The surface covered by the binder lay on an isomerase from Pedobacter cryoconitis, whose sequence here may represent a single domain. It ran from a largely polar helix face, across a hydrophobic patch shared by that helix and nearby strands, to a strand and loop bearing both positive and negative charge. The binder was a 74-residue minibinder that met this surface mainly through its second helix. All structures and binding effects described here were predicted by computation, and none was measured.

Target sequence: MQTIEESITQYGKAWSTKGLENIKMALKNCWTPVSTYVDTQNDMITGIDDLAAHINELHEQTPGNKLQQLSKVDHHHNSGRFSWEFTGPDGKKIPGMDFLEFNDQNQITSIVGFFGPFTDL

Starting binder sequence: SEERRRRKRELERKLEEAKAEYEAVEAELEEDGDDGGEEARELRERLRALKRSISVLKFILSLPDIEEARERQQ

Predicted complex (target, then binder):
């Protein structure tokens, strides 16, 4: 059984992978048919097929985008977090953070993503 | 910047085109009757693809707001 760190690495690879079937393959071991993805800009997406289709469409609309993990996964009690950076095709960078939940098999069961820096007090 | 504004207008045009096609396919499905046949199934698949494109285009168009907020904090 892979570690949660390995699952997050595979998850990140899916966002860097071109081709619908290749994206599904990258998600196969780290995601489940009932896993959910939501972020600041997107409504909830459920399952491997719909997430892969979303990622594939993003690549089609923004060729040259890049999503890079910037931190290790900080986790406890089947919950975790890590930071990332999105680079658009024009080179502009947007920071973000994911909160995640995962099962005892270290498959990611939910991702809640946040775009942009924390808001100051 | 002018490059960002030009790209934004292009994406807005793509979004409006996708919305218009979505409405047209939706109307065709309603006129033909949703009988579960292959033709209706193809129209539903097209609607799902268009909805996905609309969602992604909306996401991309929201990026300037995030960039603007980040720049103001710097």
């Amino acid at each position: 059984m892979q570690t949660i760190e390995e699952s997050i690495t595979q998850y990140g690879k899916a966002w860097s992978t071109k081709g619908l079937e290749n994206i599904k393959m990258a998600l196969k071991n780290c995601w489940t048919p009932v896993s959910t993805y939501v972020d600041t800009q997107n409504d909830m997406i459920t399952g491997i097929d719909d997430l892969a289709a979303h990622i594939n469409e993003l690549h089609e609309q923004t060729p040259g985008n890049k999503l890079q993990q910037l931190s290790k996964v900080d986790h406890h009690h089947n919950s975790g977090r890590f930071s990332w950076e999105f680079t658009g095709p024009d080179g502009k960078k947007i920071p973000g953070m994911d909160f995640l939940e995962f099962n005892d098999q270290n498959q990611i069961t939910s991702i809640v993503g946040f775009f942009g820096p924390f808001t100051d007090l | 910047s002018e490059e960002r504004r030009r790209r934004k207008r292009e994406l807005e045009r793509k979004l409006e085109e996708a919305k218009a096609e979505y409405e047209a396919v939706e109307a065709e499905l309603e006129e033909d009757g949703d009988d579960g046949g292959e033709e209706a199934r193809e129209l539903r698949e097209r609607l799902r693809a268009l909805k996905r494109s609309i969602s992604v285009l909306k996401f991309i168009l929201s990026l300037p707001d995030i960039e603007e907020a980040r720049e103001r904090q710097q």

In the starting model, binder Arg52 lay against target Ala53, His54 and Glu57, and binder Ser53 made a hydrogen bond to that same glutamate. The binder's Val56, Phe59, Ile60, Leu63 and Ile66 formed a nonpolar stripe over a region including target Leu58, Phe86, Ile94 and Phe115. Like charges sat close together at the edge, with binder Arg4 near target Lys92 and binder Glu67 near target Asp90. A script chose the edits, and each mutant was made from and compared with the current lead, meaning the best design up to that point.

It would seem from the prediction that S53D left affinity for the target lower. Binder Ser53 had donated a hydrogen bond to target Glu57, whereas with aspartate there the binder could not be placed reliably. Repulsion between neighbouring carboxylates was a plausible cause. The starting design remained the current lead.

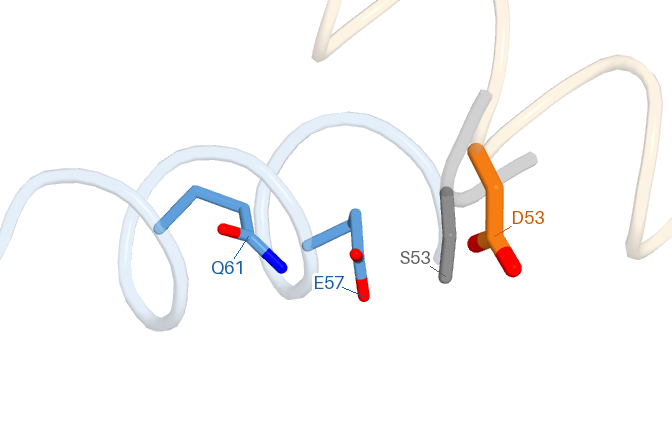
S53D beside target Glu57 and Gln61, with the old side chain in gray, the new one in orange and the target's residues in blue. In every panel, a dashed line is a polar contact in that particular model; the text follows the consensus of the predictions, so the two can differ.

S53R: a far better binder, by prediction. Where the serine had offered a hydrogen bond, binder Arg53 rested along target Glu57 and formed a salt bridge with it. Arginine carries a positive charge at the end of a long side chain, and both charge and reach probably suited this acidic spot on the target helix. This mutant became the current lead.

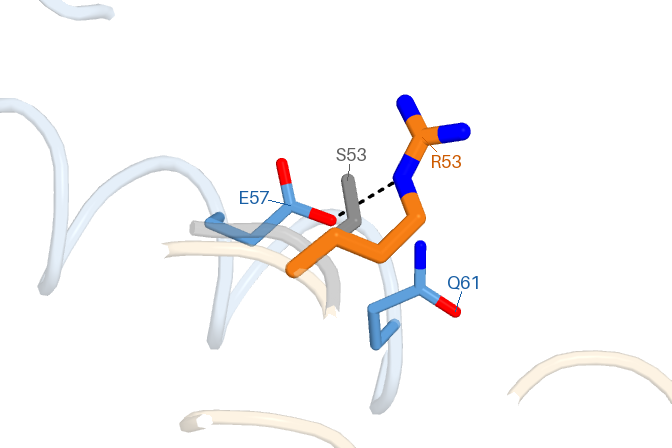
S53R, shown with target Glu57 and Gln61.

The R52E and R53F variant was predicted to engage the target far less strongly than the current lead did. The binder's arginines had covered target Ala53, His54 and Glu57, and without them no dependable arrangement of the complex emerged. Phenylalanine could not keep the salt bridge, and glutamate brought negative charge toward an acidic helix. Either edit might have done the damage, and both were dropped.

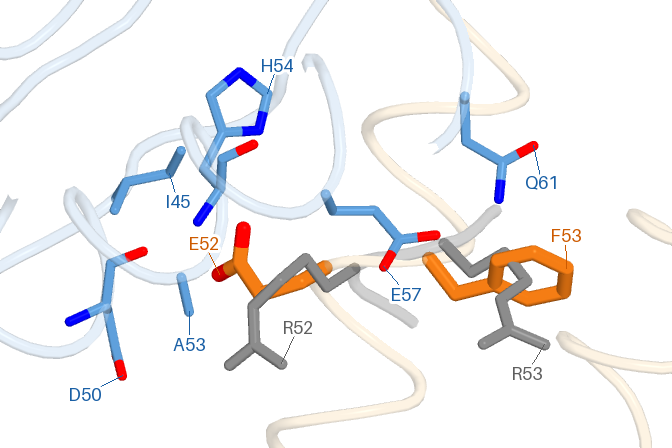
R52E and R53F, with target residues including Asp50, Ala53, His54 and Glu57.

The computed outcome of E12Q with A40G was a complex of about the same stability. Neither binder position made a lasting contact with the target, before or after. Elsewhere, a salt bridge that binder Arg4 made with target Asp90 in the current lead disappeared at no evident cost, which suggested that it contributed little. The edits were not kept.

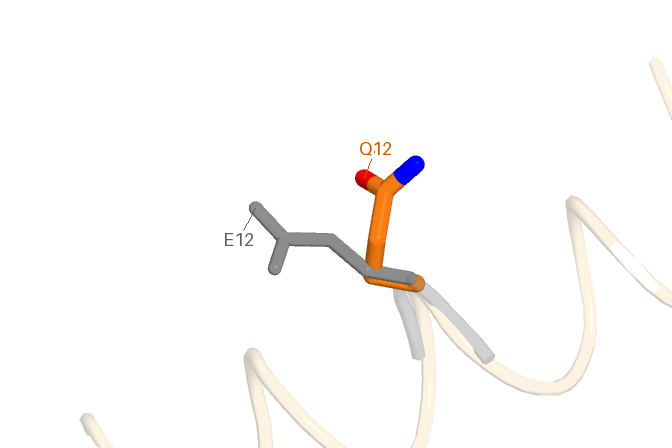
E12Q on the binder, with no target residue near enough to be drawn.

The R53Q and E67K variant's modelled binding fell far short of the current lead's. Binder Gln53 only grazed target Glu57 and Gln61, with no salt bridge. Binder Lys67 scarcely reached target Lys92, against which the glutamate had rested, although binder Ser62 gained contact with target Gln41. Losing the charge at binder position 53 was a likely cause, but bringing lysine near lysine could also have hurt. Both edits were discarded.

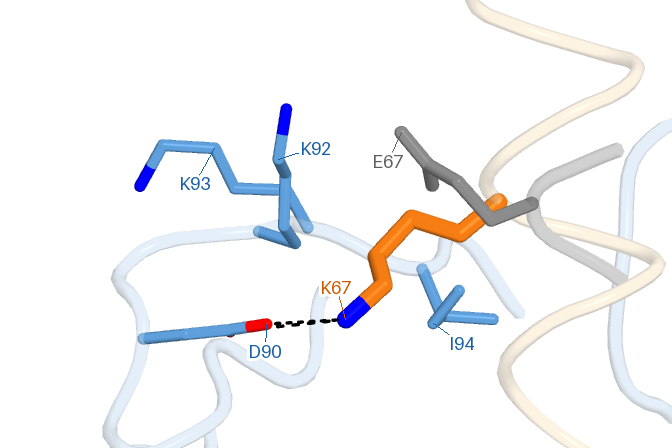
E67K, shown with target Asp90, Lys92, Lys93 and Ile94.

V56Y appeared to leave predicted affinity much lower. Binder Val56 had nestled among target Glu57, Leu58 and Gln61, near the middle of the interface, and the tyrosine mutant yielded no trustworthy pose. A space that fitted a small branched side chain probably could not take an aromatic ring without pushing the helices apart. Valine stayed.

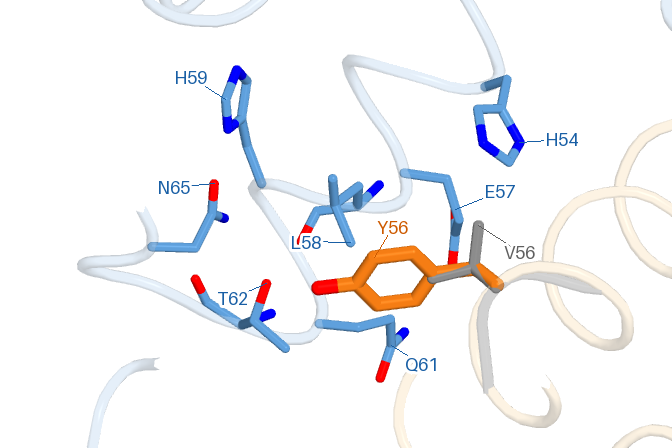
V56Y laid onto the earlier design's pose, among target residues including Glu57, Leu58 and Gln61.

R7H with R52L: a worse binder in the model. Binder Leu52 still touched target Ala53 and Glu57 but lost the arginine's contact with His54. Binder Arg7 had only skimmed target Thr62, whereas His7 settled against target Pro89, and binder Leu63 picked up target Phe115. The shorter, uncharged side chain at position 52 may have cost more than these contacts returned, though the edits were not separated. Neither was retained.

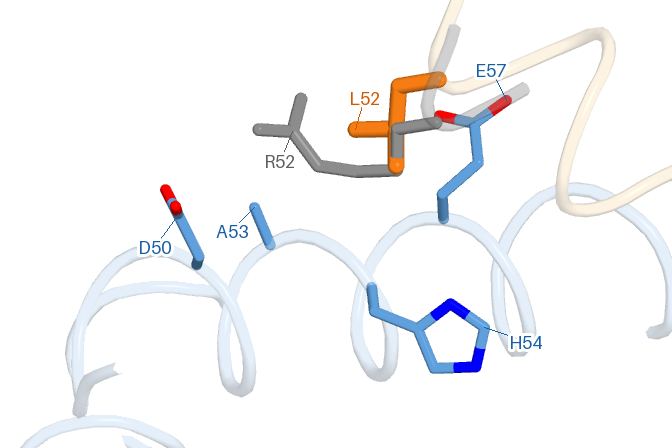
R52L, shown with target Asp50, Ala53, His54 and Glu57.

The S55G variant was computed to engage the target about as strongly as the current lead did. Binder Ser55 had hydrogen-bonded to target Asn42, while glycine merely brushed that residue and Gln41. New contacts appeared between binder Lys51 and target Asp43, binder Lys58 and target Gln41, and binder Gln73 and target Pro117. Perhaps these compensated, or perhaps the hydrogen bond was worth little. The current lead kept its serine.

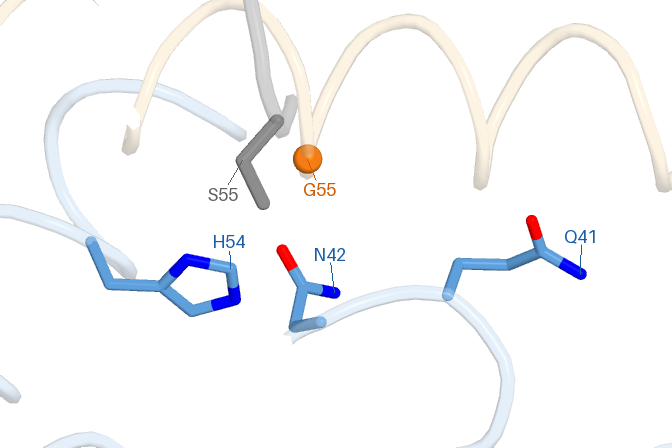
S55G, shown with target Gln41, Asn42 and His54.

The predicted outcome of R52F with S55N was a greatly destabilized complex. Binder Phe52 kept target Ala53 and His54 but exchanged Glu57 for Asp50. Binder Asn55 lost the serine's hydrogen bond to target Asn42, and the bridge from binder Arg4 to target Asp90 also went. Both of those losses had been tolerated before, so suspicion fell on the uncharged ring amid acidic residues, without clearing the asparagine. The pair was set aside.

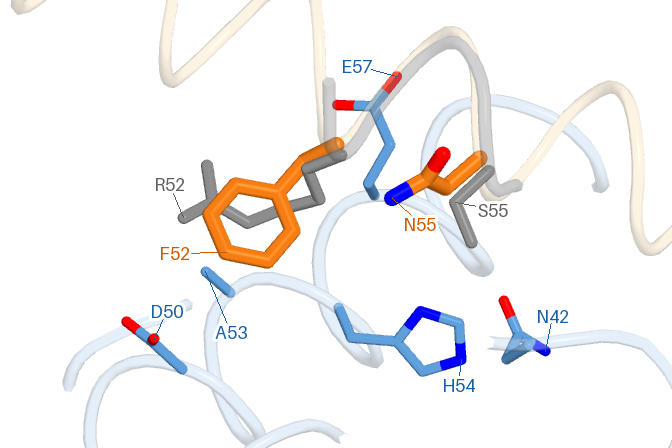
R52F and S55N, with target Asn42, Asp50, Ala53, His54 and Glu57.

In predicted binding, the L29F and R52F variant underperformed the current lead by a wide margin. Binder position 29 had no regular contact with the target in either form, and Phe52 again traded target Glu57 for Asp50. Binder Arg4 lost its bridge to target Asp90, and binder Glu67 left target Lys92. A second large loss involving R52F strengthened the case for arginine, although L29F might have disturbed the binder's own fold. Neither edit went forward.

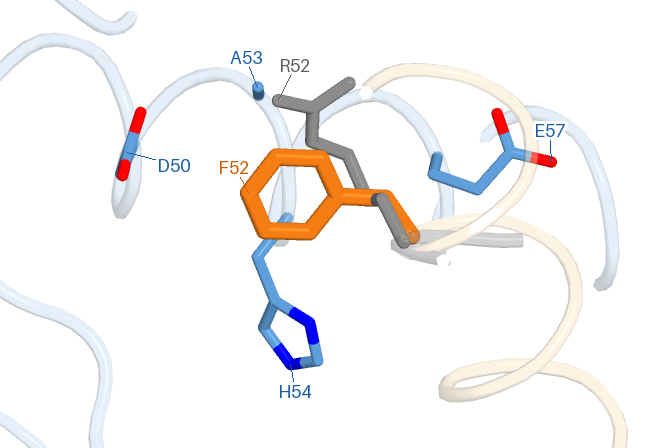
R52F beside target Asp50, Ala53, His54 and Glu57.

It would seem that R4K with I60T left computed affinity lower. Binder Lys4 lost the arginine's salt bridge to target Asp90 and its packing against Lys92, yet stayed near that lysine's positive charge. Binder Thr60 held target Thr62 but gave up Gln61. Binder Ser62 gained target Gln41, while binder Glu67 lost target Lys92. Thinner nonpolar packing and unrelieved repulsion were both possible explanations, and the current lead stood.

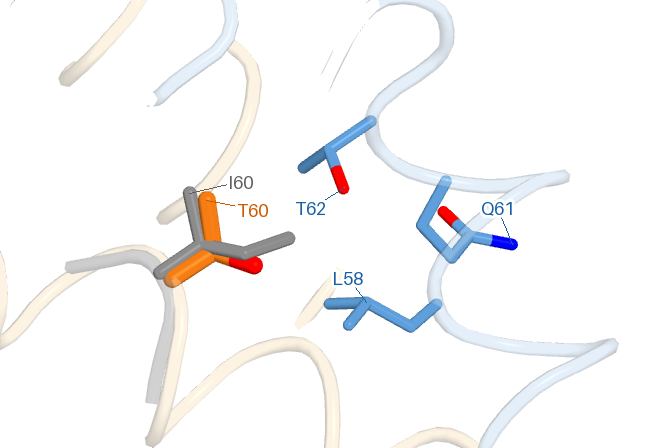
I60T, shown with target Leu58, Gln61 and Thr62.

I66Y with E67N: a better binder, as modelled. Binder Ile66 had lain on target Ile94 and Phe115, whereas Tyr66 met target Pro89. Binder Asn67 gave up the glutamate's contact with target Lys92 and found no stable partner. Nearby, binder Pro64 came against target Lys92 and Ile94, and binder Asp65 against target Gly88, while binder Arg4 lost its hold on target Asp90 and Lys92. The gain may have come from this whole stretch settling differently, so neither edit could claim it alone. Both entered the current lead.

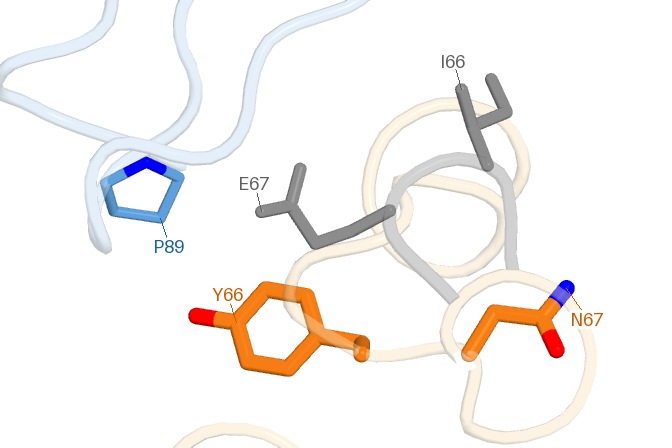
I66Y and E67N near target Pro89, with the old binder laid onto the new pose.

The R4D and P64Y variant was predicted to engage the target more strongly than the current lead did. Binder Arg4 had by then hardly reached target Asp90, and Asp4 formed a salt bridge with target Lys92, despite lying near the like charge of Asp90. Binder Tyr64 kept the proline's contact with target Lys92, gave up Ile94 and hydrogen-bonded to Asp90.

The pose shifted as well. Binder Lys51 met target Asp43, while binder Lys58 leaned on target Gln41 and binder Ser55 bonded to its backbone. Packing was lost between binder Leu57 and target Gln61, binder Ile60 and target Leu58, and binder Asp65 and target Gly88. Better polar pairing with the charged edge plausibly helped, though the share of each edit was unknown. This mutant became the current lead.

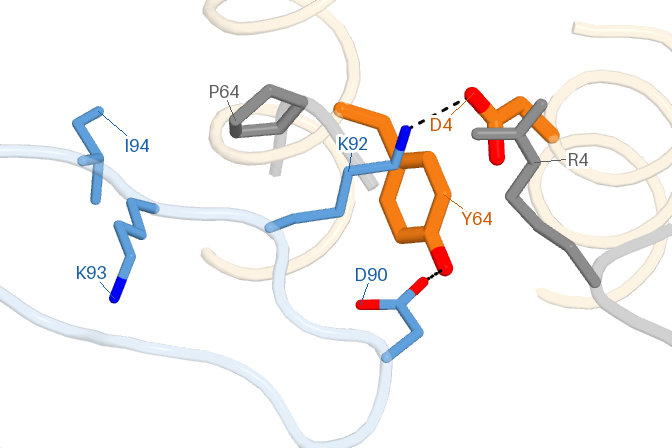
P64Y and R4D, with target Asp90, Lys92, Lys93 and Ile94.

The modelled outcome of G36E with S55G was essentially unchanged stability of the complex. Binder position 36, in a loop, made no sustained contact with the target in either form. Binder Gly55 surrendered the hydrogen bonds to target Asn42 and the Gln41 backbone, and binder Arg52 slipped off target Glu57. The serine's bonds again looked dispensable, but the edits were not adopted.

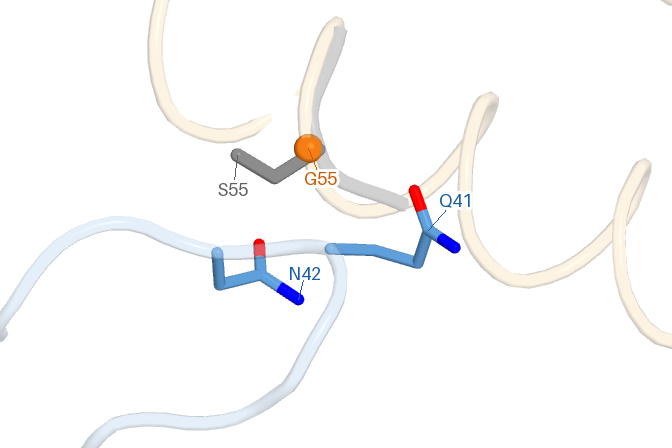
S55G beside target Gln41 and Asn42.

The E10A and L63V variant's predicted binding roughly paralleled the current lead's. Binder position 10 had no consistent target partner. Binder Val63 retained the leucine's contacts with target Phe86, Lys92 and Ile94, losing only Lys93, and binder Asp4 no longer sat close to target Asp90. A smaller aliphatic residue apparently covered this patch adequately. The current lead was unchanged.

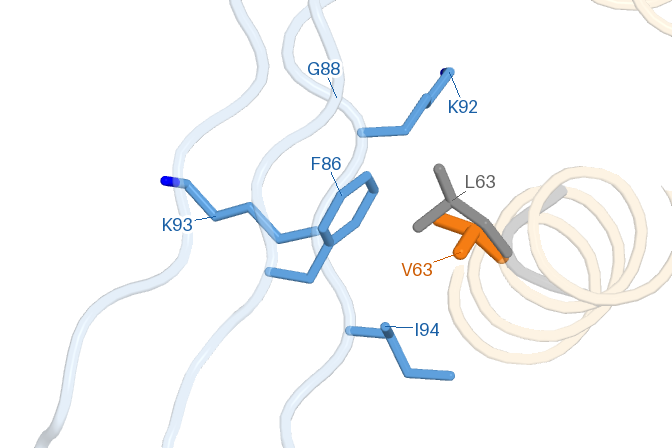
L63V, shown with target Phe86, Gly88, Lys92, Lys93 and Ile94.

L57E with N67I seemed to leave expected affinity far lower. In the current lead, binder Asn67 had come to rest on target Lys92 and to hydrogen-bond with the backbone of Lys93. Binder Ile67 touched target Lys92 and Ile94, but its side chain could make no such bond. Binder position 57 only grazed target Gln61 in either form, yet binder Arg53 lost its salt bridge to target Glu57.

Binder Arg52 also left that target glutamate, and binder Lys51 lost its packing on target Asp43. New contacts from binder Ser62 and Tyr66, to target Gln41 and Gly116 respectively, did not make up the difference. The added acid may have distracted Arg53, a helical turn away on the binder, or the missing backbone bond may have mattered. Both edits were rejected.

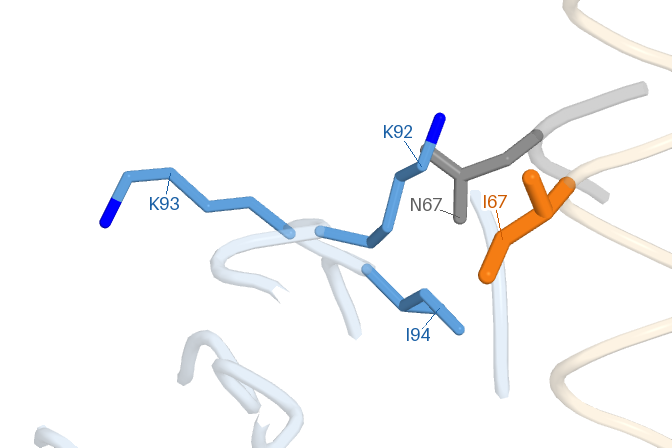
N67I, shown with target Lys92, Lys93 and Ile94.

R44F with S55G: no real change in computed binding. Binder position 44 formed no lasting target contact, and Gly55 again gave up the hydrogen bonds to target Gln41 and Asn42. Binder Arg52 lost target Glu57, while binder Arg48 gained a salt bridge to target Asp50 and binder Arg7 met target Asp90. Gains and losses may have cancelled, and the edits were not carried forward.

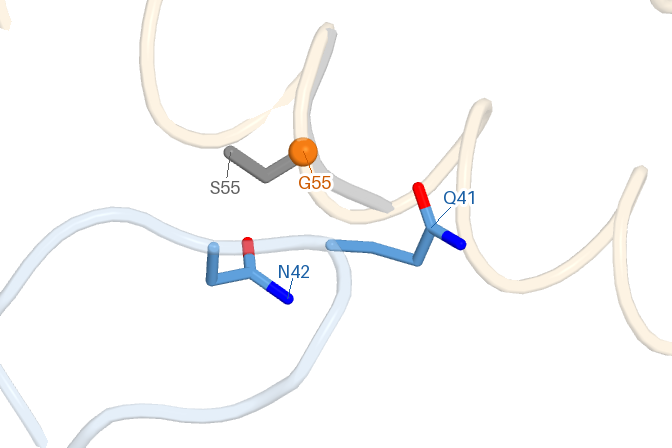
S55G, with target Gln41 and Asn42 drawn alongside.

The S55G and R70L variant was expected to engage the target about as strongly as the current lead did. Binder Gly55 kept only a faint touch on target Gln41 and Asn42 in place of the hydrogen bonds, and binder Asp4 gained packing against target Lys92. Binder Arg70 had contacted target Lys93 and Pro95 in the starting design but no longer did so, which probably explained why an equally unengaged leucine was tolerated. Neither edit was kept.

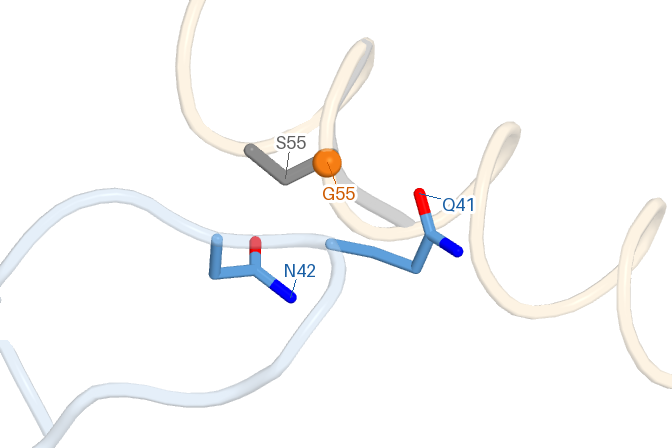
S55G, seen next to target Gln41 and Asn42.

The best design overall carried S53R, I66Y, E67N, R4D and P64Y. It was predicted to bind far better than the starting design, and its interface was modelled with confidence.

Final binder sequence: SEEDRRRKRELERKLEEAKAEYEAVEAELEEDGDDGGEEARELRERLRALKRRISVLKFILSLYDYNEARERQQ

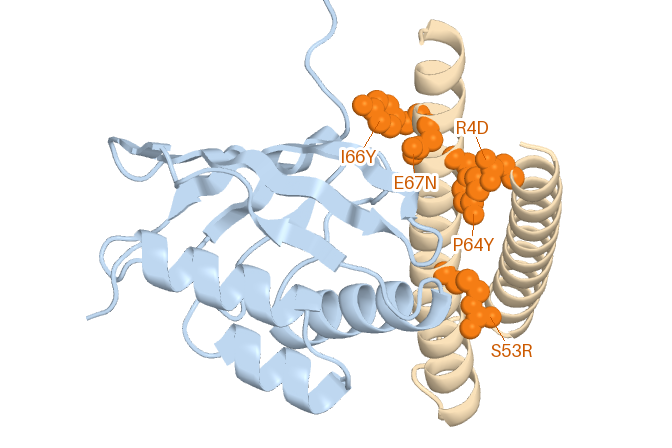
The whole final complex, with the target in pale blue, the binder in pale orange and the side chains that differ from the start as orange spheres.

Against the target's acidic helix, the predictions favored long, positive side chains. The clearest case was binder Arg53, paired with target Glu57, the only gain traced to a single edit. Arginine also seemed preferred at binder position 52, where every replacement fared worse, though always alongside another edit. In the middle, the favored designs kept a compact Val56 and the nonpolar Phe59 and Ile60, with leucine or valine at position 63. Binder Phe59 lay on target Leu58, Phe86, Ile94 and Phe115, but was never varied.

Around target Asp90, Lys92 and Lys93, the predictions favored polar partners: binder Asp4 for a salt bridge, and Tyr64 and Asn67 for hydrogen bonds. Beside them, binder Tyr66 ended up on target Ile94, Pro95 and Pro117. These residues arrived in pairs, so their individual worth remained open. Binder position 55 accepted serine or glycine, and most edits away from the interface made little difference. The models argued against an acid at binder position 53 and a bulky ring at 56. Less certainly, since the evidence came from paired edits, they also argued against giving up Arg52, putting a small polar residue at 60, or combining an acid at 57 with a nonpolar residue at 67.